Shaping a minibinder against a bacterial acylneuraminate cytidylyltransferase family protein

The starting design is a helical minibinder of 77 residues, modelled with its second and third helices lying against a bacterial protein of the acylneuraminate cytidylyltransferase family. All structures and binding outcomes here come from computation, not measurement.

Target sequence: MPIAPFVFGIIPARGGSKGLPGKNLRRLGALSLIGHAVASAREARLLSRFIVSTDSPVIAEEAGRHGAEVPFVRPAELASDQAGMLGVLQHAVRWLESAAGVRPDLVVTLQPTSPFRVGADIDRTIEKVSATGADSAQTLCEASYHPFFMKTLEGDRTVALFPDGHKYVRRQDAPAVYQPSGAVYVTRYHVLMEQGHILGDDNRGVVMGFEASANIDTEWDFMLAELILREGRAPIPPARR

Starting design: MDLRELLVEVFYEEADDGRSDESLDRVRVKAKRRLKEELGIEFDSEIFIALIDIWYTSKSLEEAVERFIEEVRRKVQ

Predicted complex (target, then binder):
Amino acid sequence: MPIAPFVFGIIPARGGSKGLPGKNLRRLGALSLIGHAVASAREARLLSRFIVSTDSPVIAEEAGRHGAEVPFVRPAELASDQAGMLGVLQHAVRWLESAAGVRPDLVVTLQPTSPFRVGADIDRTIEKVSATGADSAQTLCEASYHPFFMKTLEGDRTVALFPDGHKYVRRQDAPAVYQPSGAVYVTRYHVLMEQGHILGDDNRGVVMGFEASANIDTEWDFMLAELILREGRAPIPPARR
Amino acid sequence: MDLRELLVEVFYEEADDGRSDESLDRVRVKAKRRLKEELGIEFDSEIFIALIDIWYTSKSLEEAVERFIEEVRRKVQ
């Protein structure tokens, strides 16, 4: 009998967001952003365990109200504006190994900034790695602005961001491009812990729809997410609306 | 001390420097303790959720405390 992989979820939620004060605690529909993240993790069928990593006692209490495990206070050096996600994830994995005696096969990153992710998005991304043997997978959405038409400025002179973009006069003629949704990352243990990467050399994509991919960093993003929800377009279960 | 006086004191003592995640935590801790000890009011999940919503949606500390007073009053009849 094959042994099922141990799949460890991490919801990174620091306090002190500058772009949107109290971001992870802001209410969007029925739940806070951290509440949506916890709810999506509970909806997933393929997570073996998940935790919230936070430096904030209020975020810890809110996550706990939703039934999430908050097993430690994130060290201050990993909660600064300059702290990288890699260190946050590695710290959580080291905790799991030390405190629970478990080495995860897969590590799943679930950012609260993607409030419309659902358990099926998590499961599909886990399955992508398991089925293909890839190093990692991430959720994507179709790019809002095609990079072939983007410019930089030298003074007031435009410079094409990608010189080859001049080959395509119309957007519909350019190849499809995708941007990170930020909703789900799945990474094999050795890629994360030994190689020090969230995205390995063999990285696969799982495409999400536009509304599902809403990403919240600013007040403007939050207003757009509220609009999506008000218009009945948010692809989340009714209990989260 | 009545409910209004207690909460005004807590809010202005702990959030004089403005409404941040840190001052929210200080207000939460002190309000929970003082409401229980001085007035016998339990700081439950509904009050906690209300405090978070009020903290980030109010225009000023004054508005925040007034809204929170009203919310706590509603809960205790």

On the binder's second helix, D21 hydrogen bonds to the backbone of target G16, L24 rests on target V58, D25 lies against target P57 and V58, and R28 forms a salt bridge with target E61. On its third helix, F48 meets target V58, E61, E62 and R65, I49 touches target R65, and I52 sits on target L25 and V58. Binder Y56 covers target P21, G22, L25 and R26. Each trial alters the working design, the best so far, which at first is this one.

The first trial changes I to Y at position 52 and Y to R at position 56, the binder residues that share target L25. The variant is predicted to bind more weakly and is dropped. It has no reliable pose, so new contacts cannot be read. Tyrosine may crowd the space isoleucine fills, or arginine may be a poor substitute for a ring.

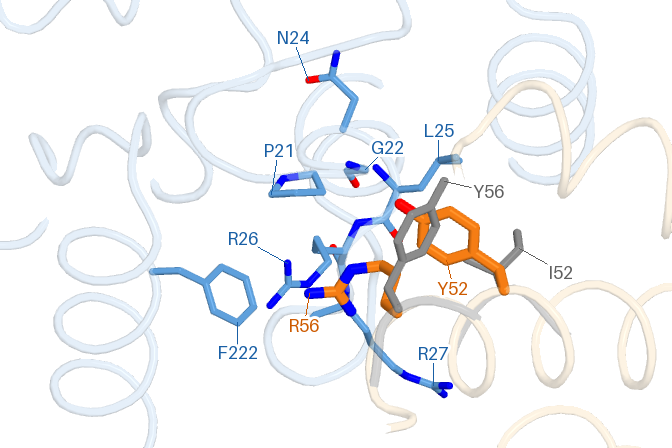
Y at 52 and R at 56 are overlaid on the earlier pose near target P21, G22, L25 and R26, with old side chains gray, new ones orange and target residues blue. The close-ups each come from a single predicted structure, whose polar contacts are dashed; a bond that most other predictions lack is treated as absent in the text.

Trial 2 changes F to Y at position 48, against the target helix bearing V58 and E62, and Y to F at position 56, over the target's P21 loop. Predicted binding is reduced, and the model cannot place the binder with confidence. One ring gains a hydroxyl while the other loses one, and this trial cannot say which matters.

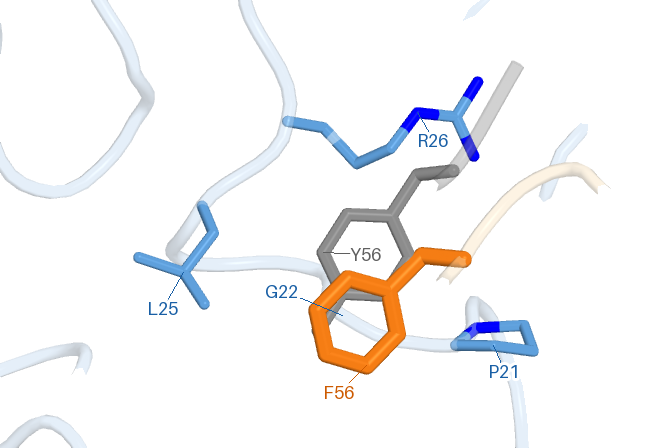
Y to F at 56 is shown with target P21, G22, L25 and R26.

Trial 3 changes S to A at position 23, which has no consistent target contact, and S to E at position 45, which only grazes target R65. The pair is computed to be favorable and enters the working design. A23 still makes no lasting contact, while E45 lies against R65 and forms a salt bridge. A longer, negative side chain reaching the positive arginine is the likely explanation, although neither change is tested alone.

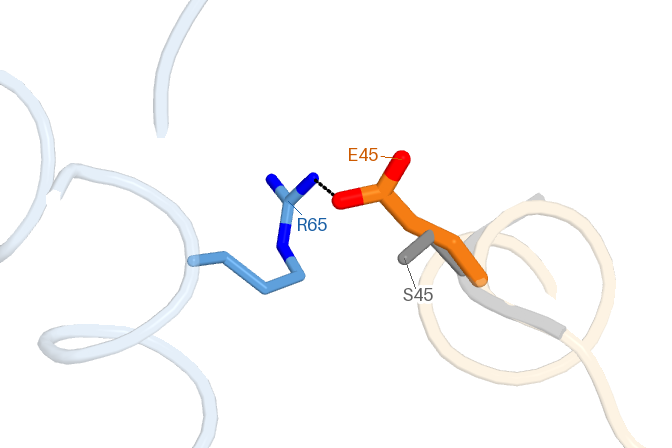
S to E at 45 is shown with target R65.

Trial 4 changes I to N at position 52, over target L25 and V58, and Y to L at position 56, beside target P21 and G22. This is a much poorer predicted binder, with no dependable pose. Asparagine brings a polar amide to a greasy surface, and leucine lacks tyrosine's broad face, so either could be responsible.

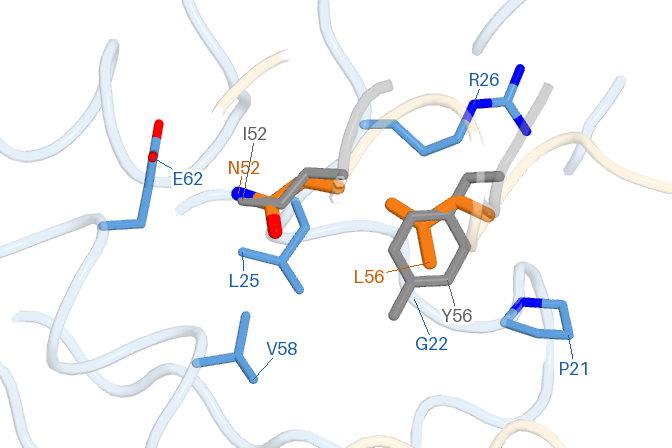
I to N at 52 and Y to L at 56 appear with target P21, G22, L25, R26, V58 and E62.

Trial 5 changes E to A at position 45 and I to L at position 49. Both old residues touch target R65, the glutamate through its salt bridge. Together the changes are expected to hurt, and the pose becomes uncertain. Alanine cannot pair with arginine, which suggests a cause, but the leucine's share is not separated.

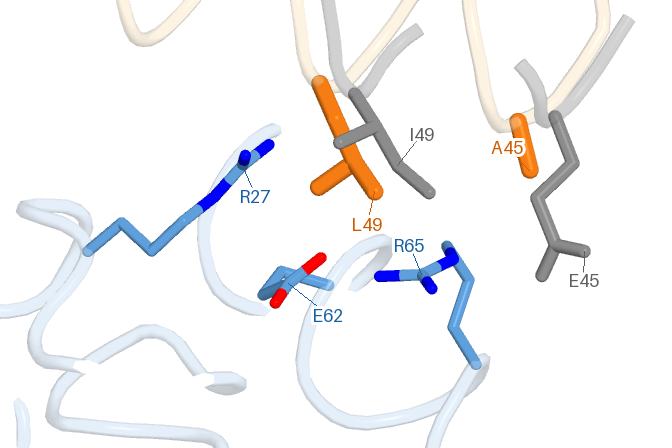
E to A at 45 and I to L at 49 appear with target R27, E62 and R65.

Trial 6 changes R to E at position 28, which lies on target V58 and pairs with E61, and I to L at position 52, over target L25 and V58. Predicted binding is greatly reduced, and no trustworthy pose emerges. A glutamate facing E61 would turn attraction into repulsion, though leucine's different branching might also fit badly.

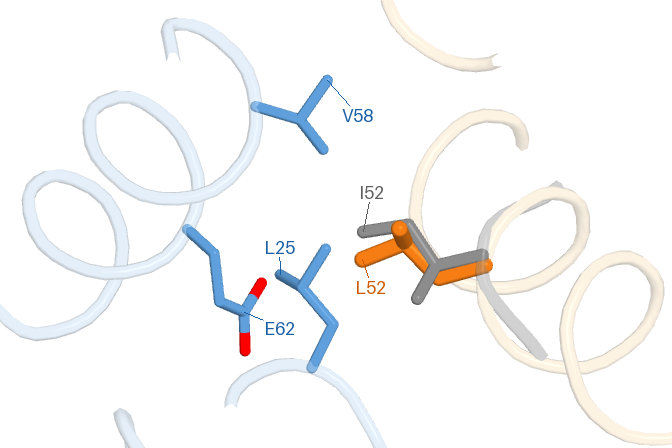
I to L at 52 is overlaid on the earlier pose with target L25, V58 and E62.

Trial 7 makes a single change, Y to R at position 56, where the ring covers target P21, G22, L25 and R26. The variant is predicted to bind far more weakly and has no settled pose. This change is therefore enough to lower the prediction. Probably a flexible, positive chain cannot replace a flat ring against proline and glycine, especially near target R26.

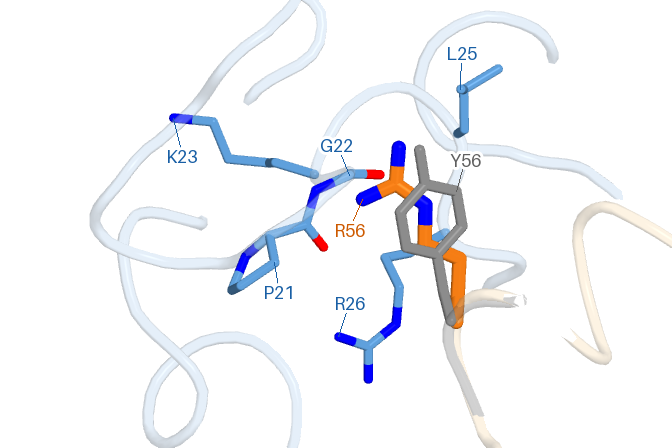
Y to R at 56 is overlaid on the earlier pose with target P21, G22, K23, L25 and R26.

Trial 8 changes only F to Y at position 48, amid target V58, E61, E62 and R65. It is computed to be strongly unfavorable, leaving the binder's placement in doubt. Despite the charged neighbors, the phenyl ring probably fits closely against valine and the carbon stretches of the longer side chains, with little room for a hydroxyl.

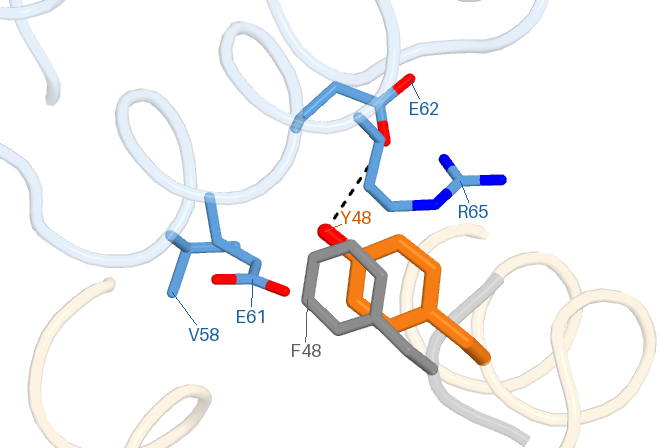
F to Y at 48 is shown with target V58, E61, E62 and R65.

Trial 9 changes F to L at position 48, in that same niche, and D to E at position 53, which forms a salt bridge with target R27 in the working design. The result is a far poorer predicted binder without a reliable pose. Leucine offers less surface than the ring, and glutamate keeps the charge but alters its reach. Either might contribute.

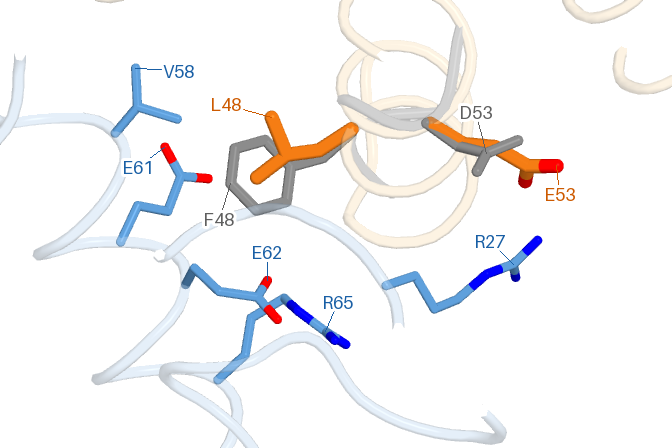
F to L at 48 and D to E at 53 are overlaid on the earlier pose with target R27, V58, E61, E62 and R65.

Trial 10 combines F to L at position 48 with Y to E at position 56, replacing the rings on the target's V58 helix and P21 loop. This is expected to hurt considerably, and the model finds no convincing arrangement. Losing both broad packing surfaces is a plausible cause, and a negative charge near target R26 evidently does not rescue the pair.

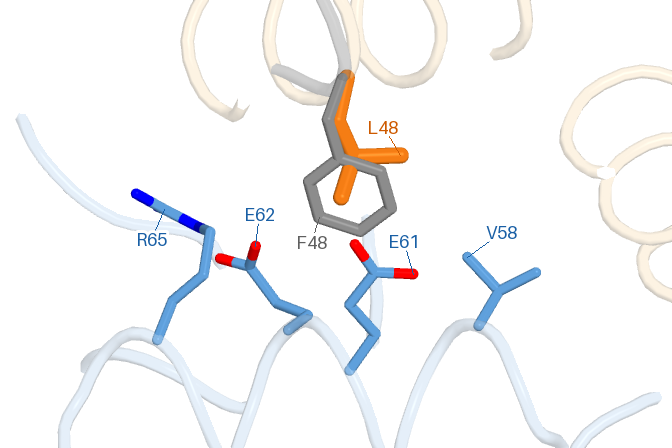
F to L at 48 is shown with target V58, E61, E62 and R65.

Trial 11 changes R to Y at position 28, where arginine rests on target V58 and makes its salt bridge with E61. The variant is predicted to bind much more tightly and becomes the working design. Y28 lies across target P57, V58 and E61 and hydrogen bonds to E61. The ring probably supplies broader nonpolar packing while its hydroxyl preserves a polar link.

Other contacts shift too. Binder D21 now rests on target G16 and trades its hydrogen bond there for bonds to the backbone of S17 and G22. Binder D25 stops packing against target V58, and binder D53 loses its salt bridge to target R27. Some of the gain may come from this resettling.

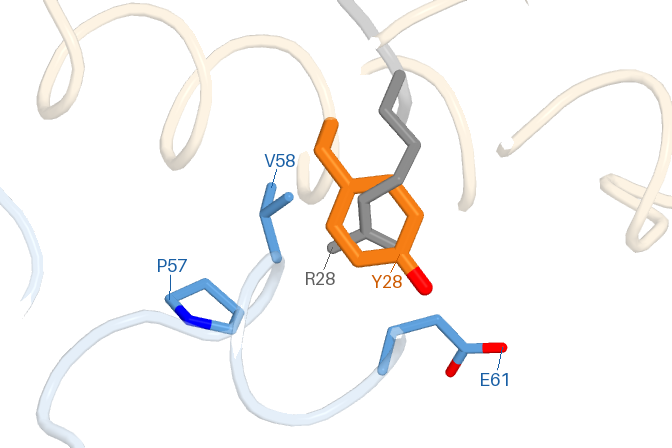
R to Y at 28 is shown with target P57, V58 and E61.

Trial 12 changes F to L at position 48 alone, where the ring still meets target V58, E61, E62 and R65. Predicted binding is reduced, so phenylalanine stays. L48 keeps contact only with E61, suggesting that it is too small to span the niche.

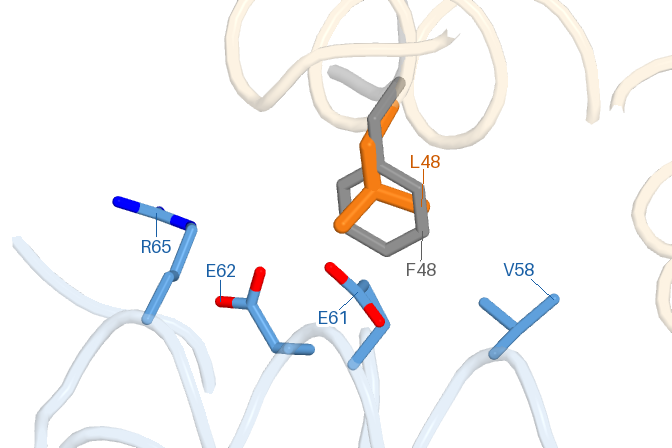
F to L at 48 appears with target V58, E61, E62 and R65.

Trial 13 changes L to E at position 24, which rests on target V58. The change is computed to be very unfavorable, and the pose is no longer dependable. The likely cost is burying a charge against a valine that offers it no partner.

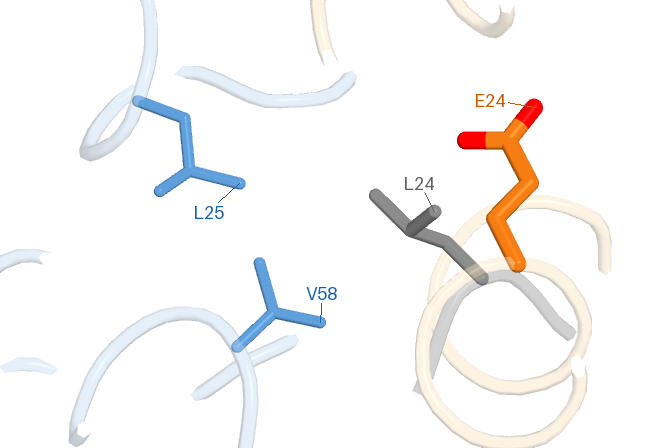
L to E at 24 is overlaid on the earlier pose with target L25 and V58.

Trial 14 changes Y to I at position 28, where the tyrosine covers target P57 and V58 and hydrogen bonds to E61. The variant is predicted to bind far more weakly and cannot be placed with confidence. Being hydrophobic appears insufficient here, since isoleucine has neither the ring's reach nor a polar tip.

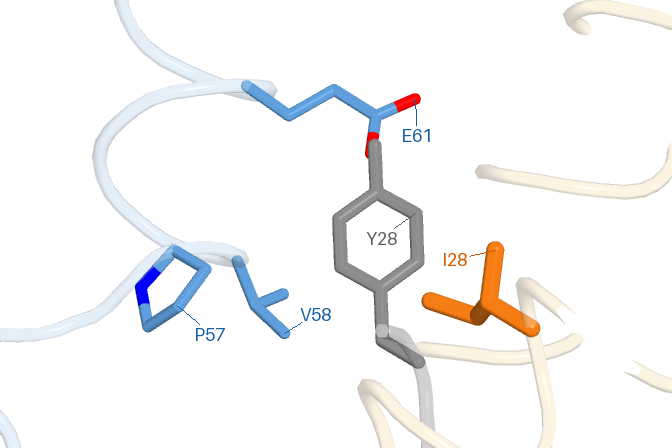
Y to I at 28 is shown with target P57, V58 and E61.

Trial 15 changes E to A at position 22, which just brushes target G16, and F to W at position 48, against target V58, E61, E62 and R65. Predicted binding is sharply reduced, with no clear pose. Tryptophan may be too bulky, in keeping with the tyrosine result at 48, but the alanine cannot be ruled out.

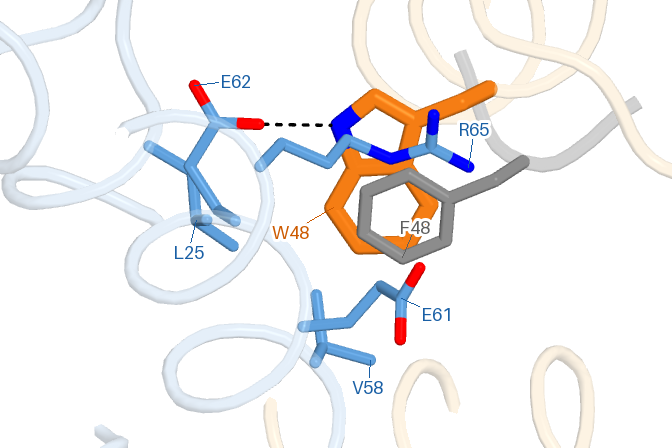
F to W at 48 is shown with target L25, V58, E61, E62 and R65.

Trial 16 changes L to S at position 24, again the leucine on target V58. This is expected to hurt a great deal. S24 hardly reaches V58, and although binder D25 now lies against that valine, it seemingly cannot replace the lost hydrophobic cover.

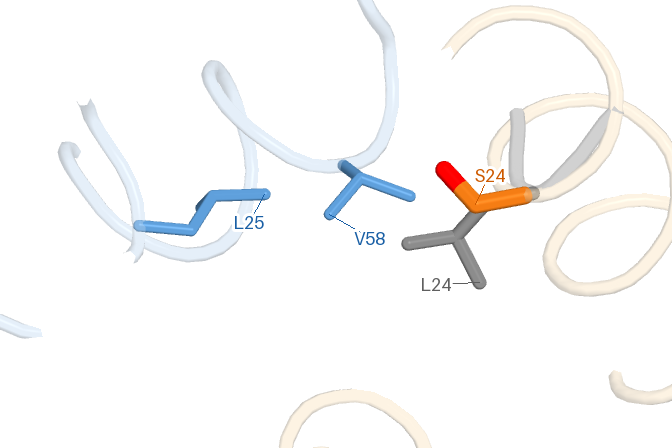
L to S at 24 is shown with target L25 and V58.

Trial 17 changes L to Q at position 24, on target V58, and V to T at position 29, which rests on target P57 in the working design. The variant is a much poorer predicted binder. Q24 still lies on V58, T29 only skims P57, and binder D21 regains its hydrogen bond to the target G16 backbone. Both changes put polar groups on nonpolar surfaces, so the chemistry of a contact probably matters as well as its presence.

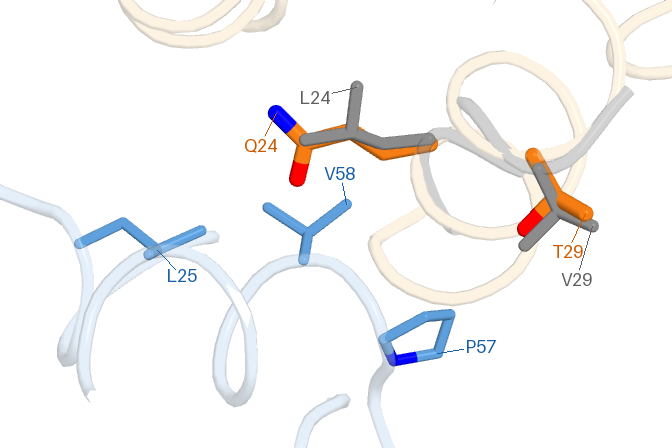
L to Q at 24 and V to T at 29 appear with target L25, P57 and V58.

Trial 18 changes D to S at position 44, a loop residue with no consistent target contact, and I to L at position 49, against target R65. Predicted binding is improved, and both changes are kept. S44 makes no lasting contact and L49 still lies on R65, so the contacts do not explain the gain. Leucine at 49 is at least acceptable here, which makes the loss of E45 the likelier cause in trial 5.

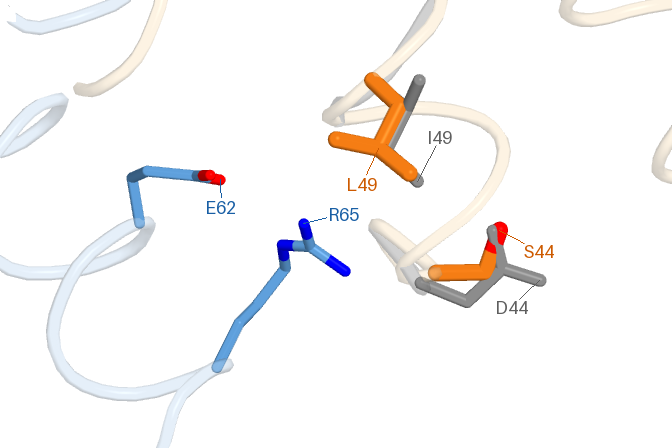
D to S at 44 and I to L at 49 are shown with target E62 and R65.

This last variant is the best overall. It carries A23, Y28, S44, E45 and L49, and is predicted to bind far more tightly than the starting design, with a confidently modelled interface.

Final design: MDLRELLVEVFYEEADDGRSDEALDRVYVKAKRRLKEELGIEFSEEIFLALIDIWYTSKSLEEAVERFIEEVRRKVQ

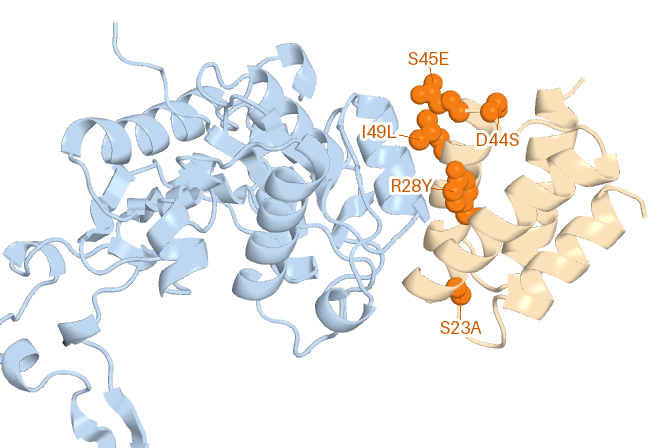
The final complex has the target in pale blue, the binder in pale orange and the side chains that differ from the start as orange spheres.

The predictions favor a binder that surrounds target V58 with well-fitted, largely nonpolar side chains. Binder position 24 does best with leucine, and 48 with phenylalanine, where both a smaller side chain and an added hydroxyl lower predicted binding. Position 28 favors tyrosine, which covers target P57 and V58 while hydrogen bonding to E61. Position 56 favors keeping tyrosine against target P21 and G22. Isoleucine at 52 and valine at 29 complete the packing, though they are only ever changed alongside other residues.

Around this core, the models favor glutamate at binder position 45 and a hydrophobic residue at 49, both on target R65. Binder D21 hydrogen bonds to the backbone of target S17 and G22, and binder D25 to target S56 and the V58 backbone, although neither aspartate is varied. The predictions argue against polar or charged residues at 24, against resizing the ring at 48, and against giving up the tyrosines at 28 and 56.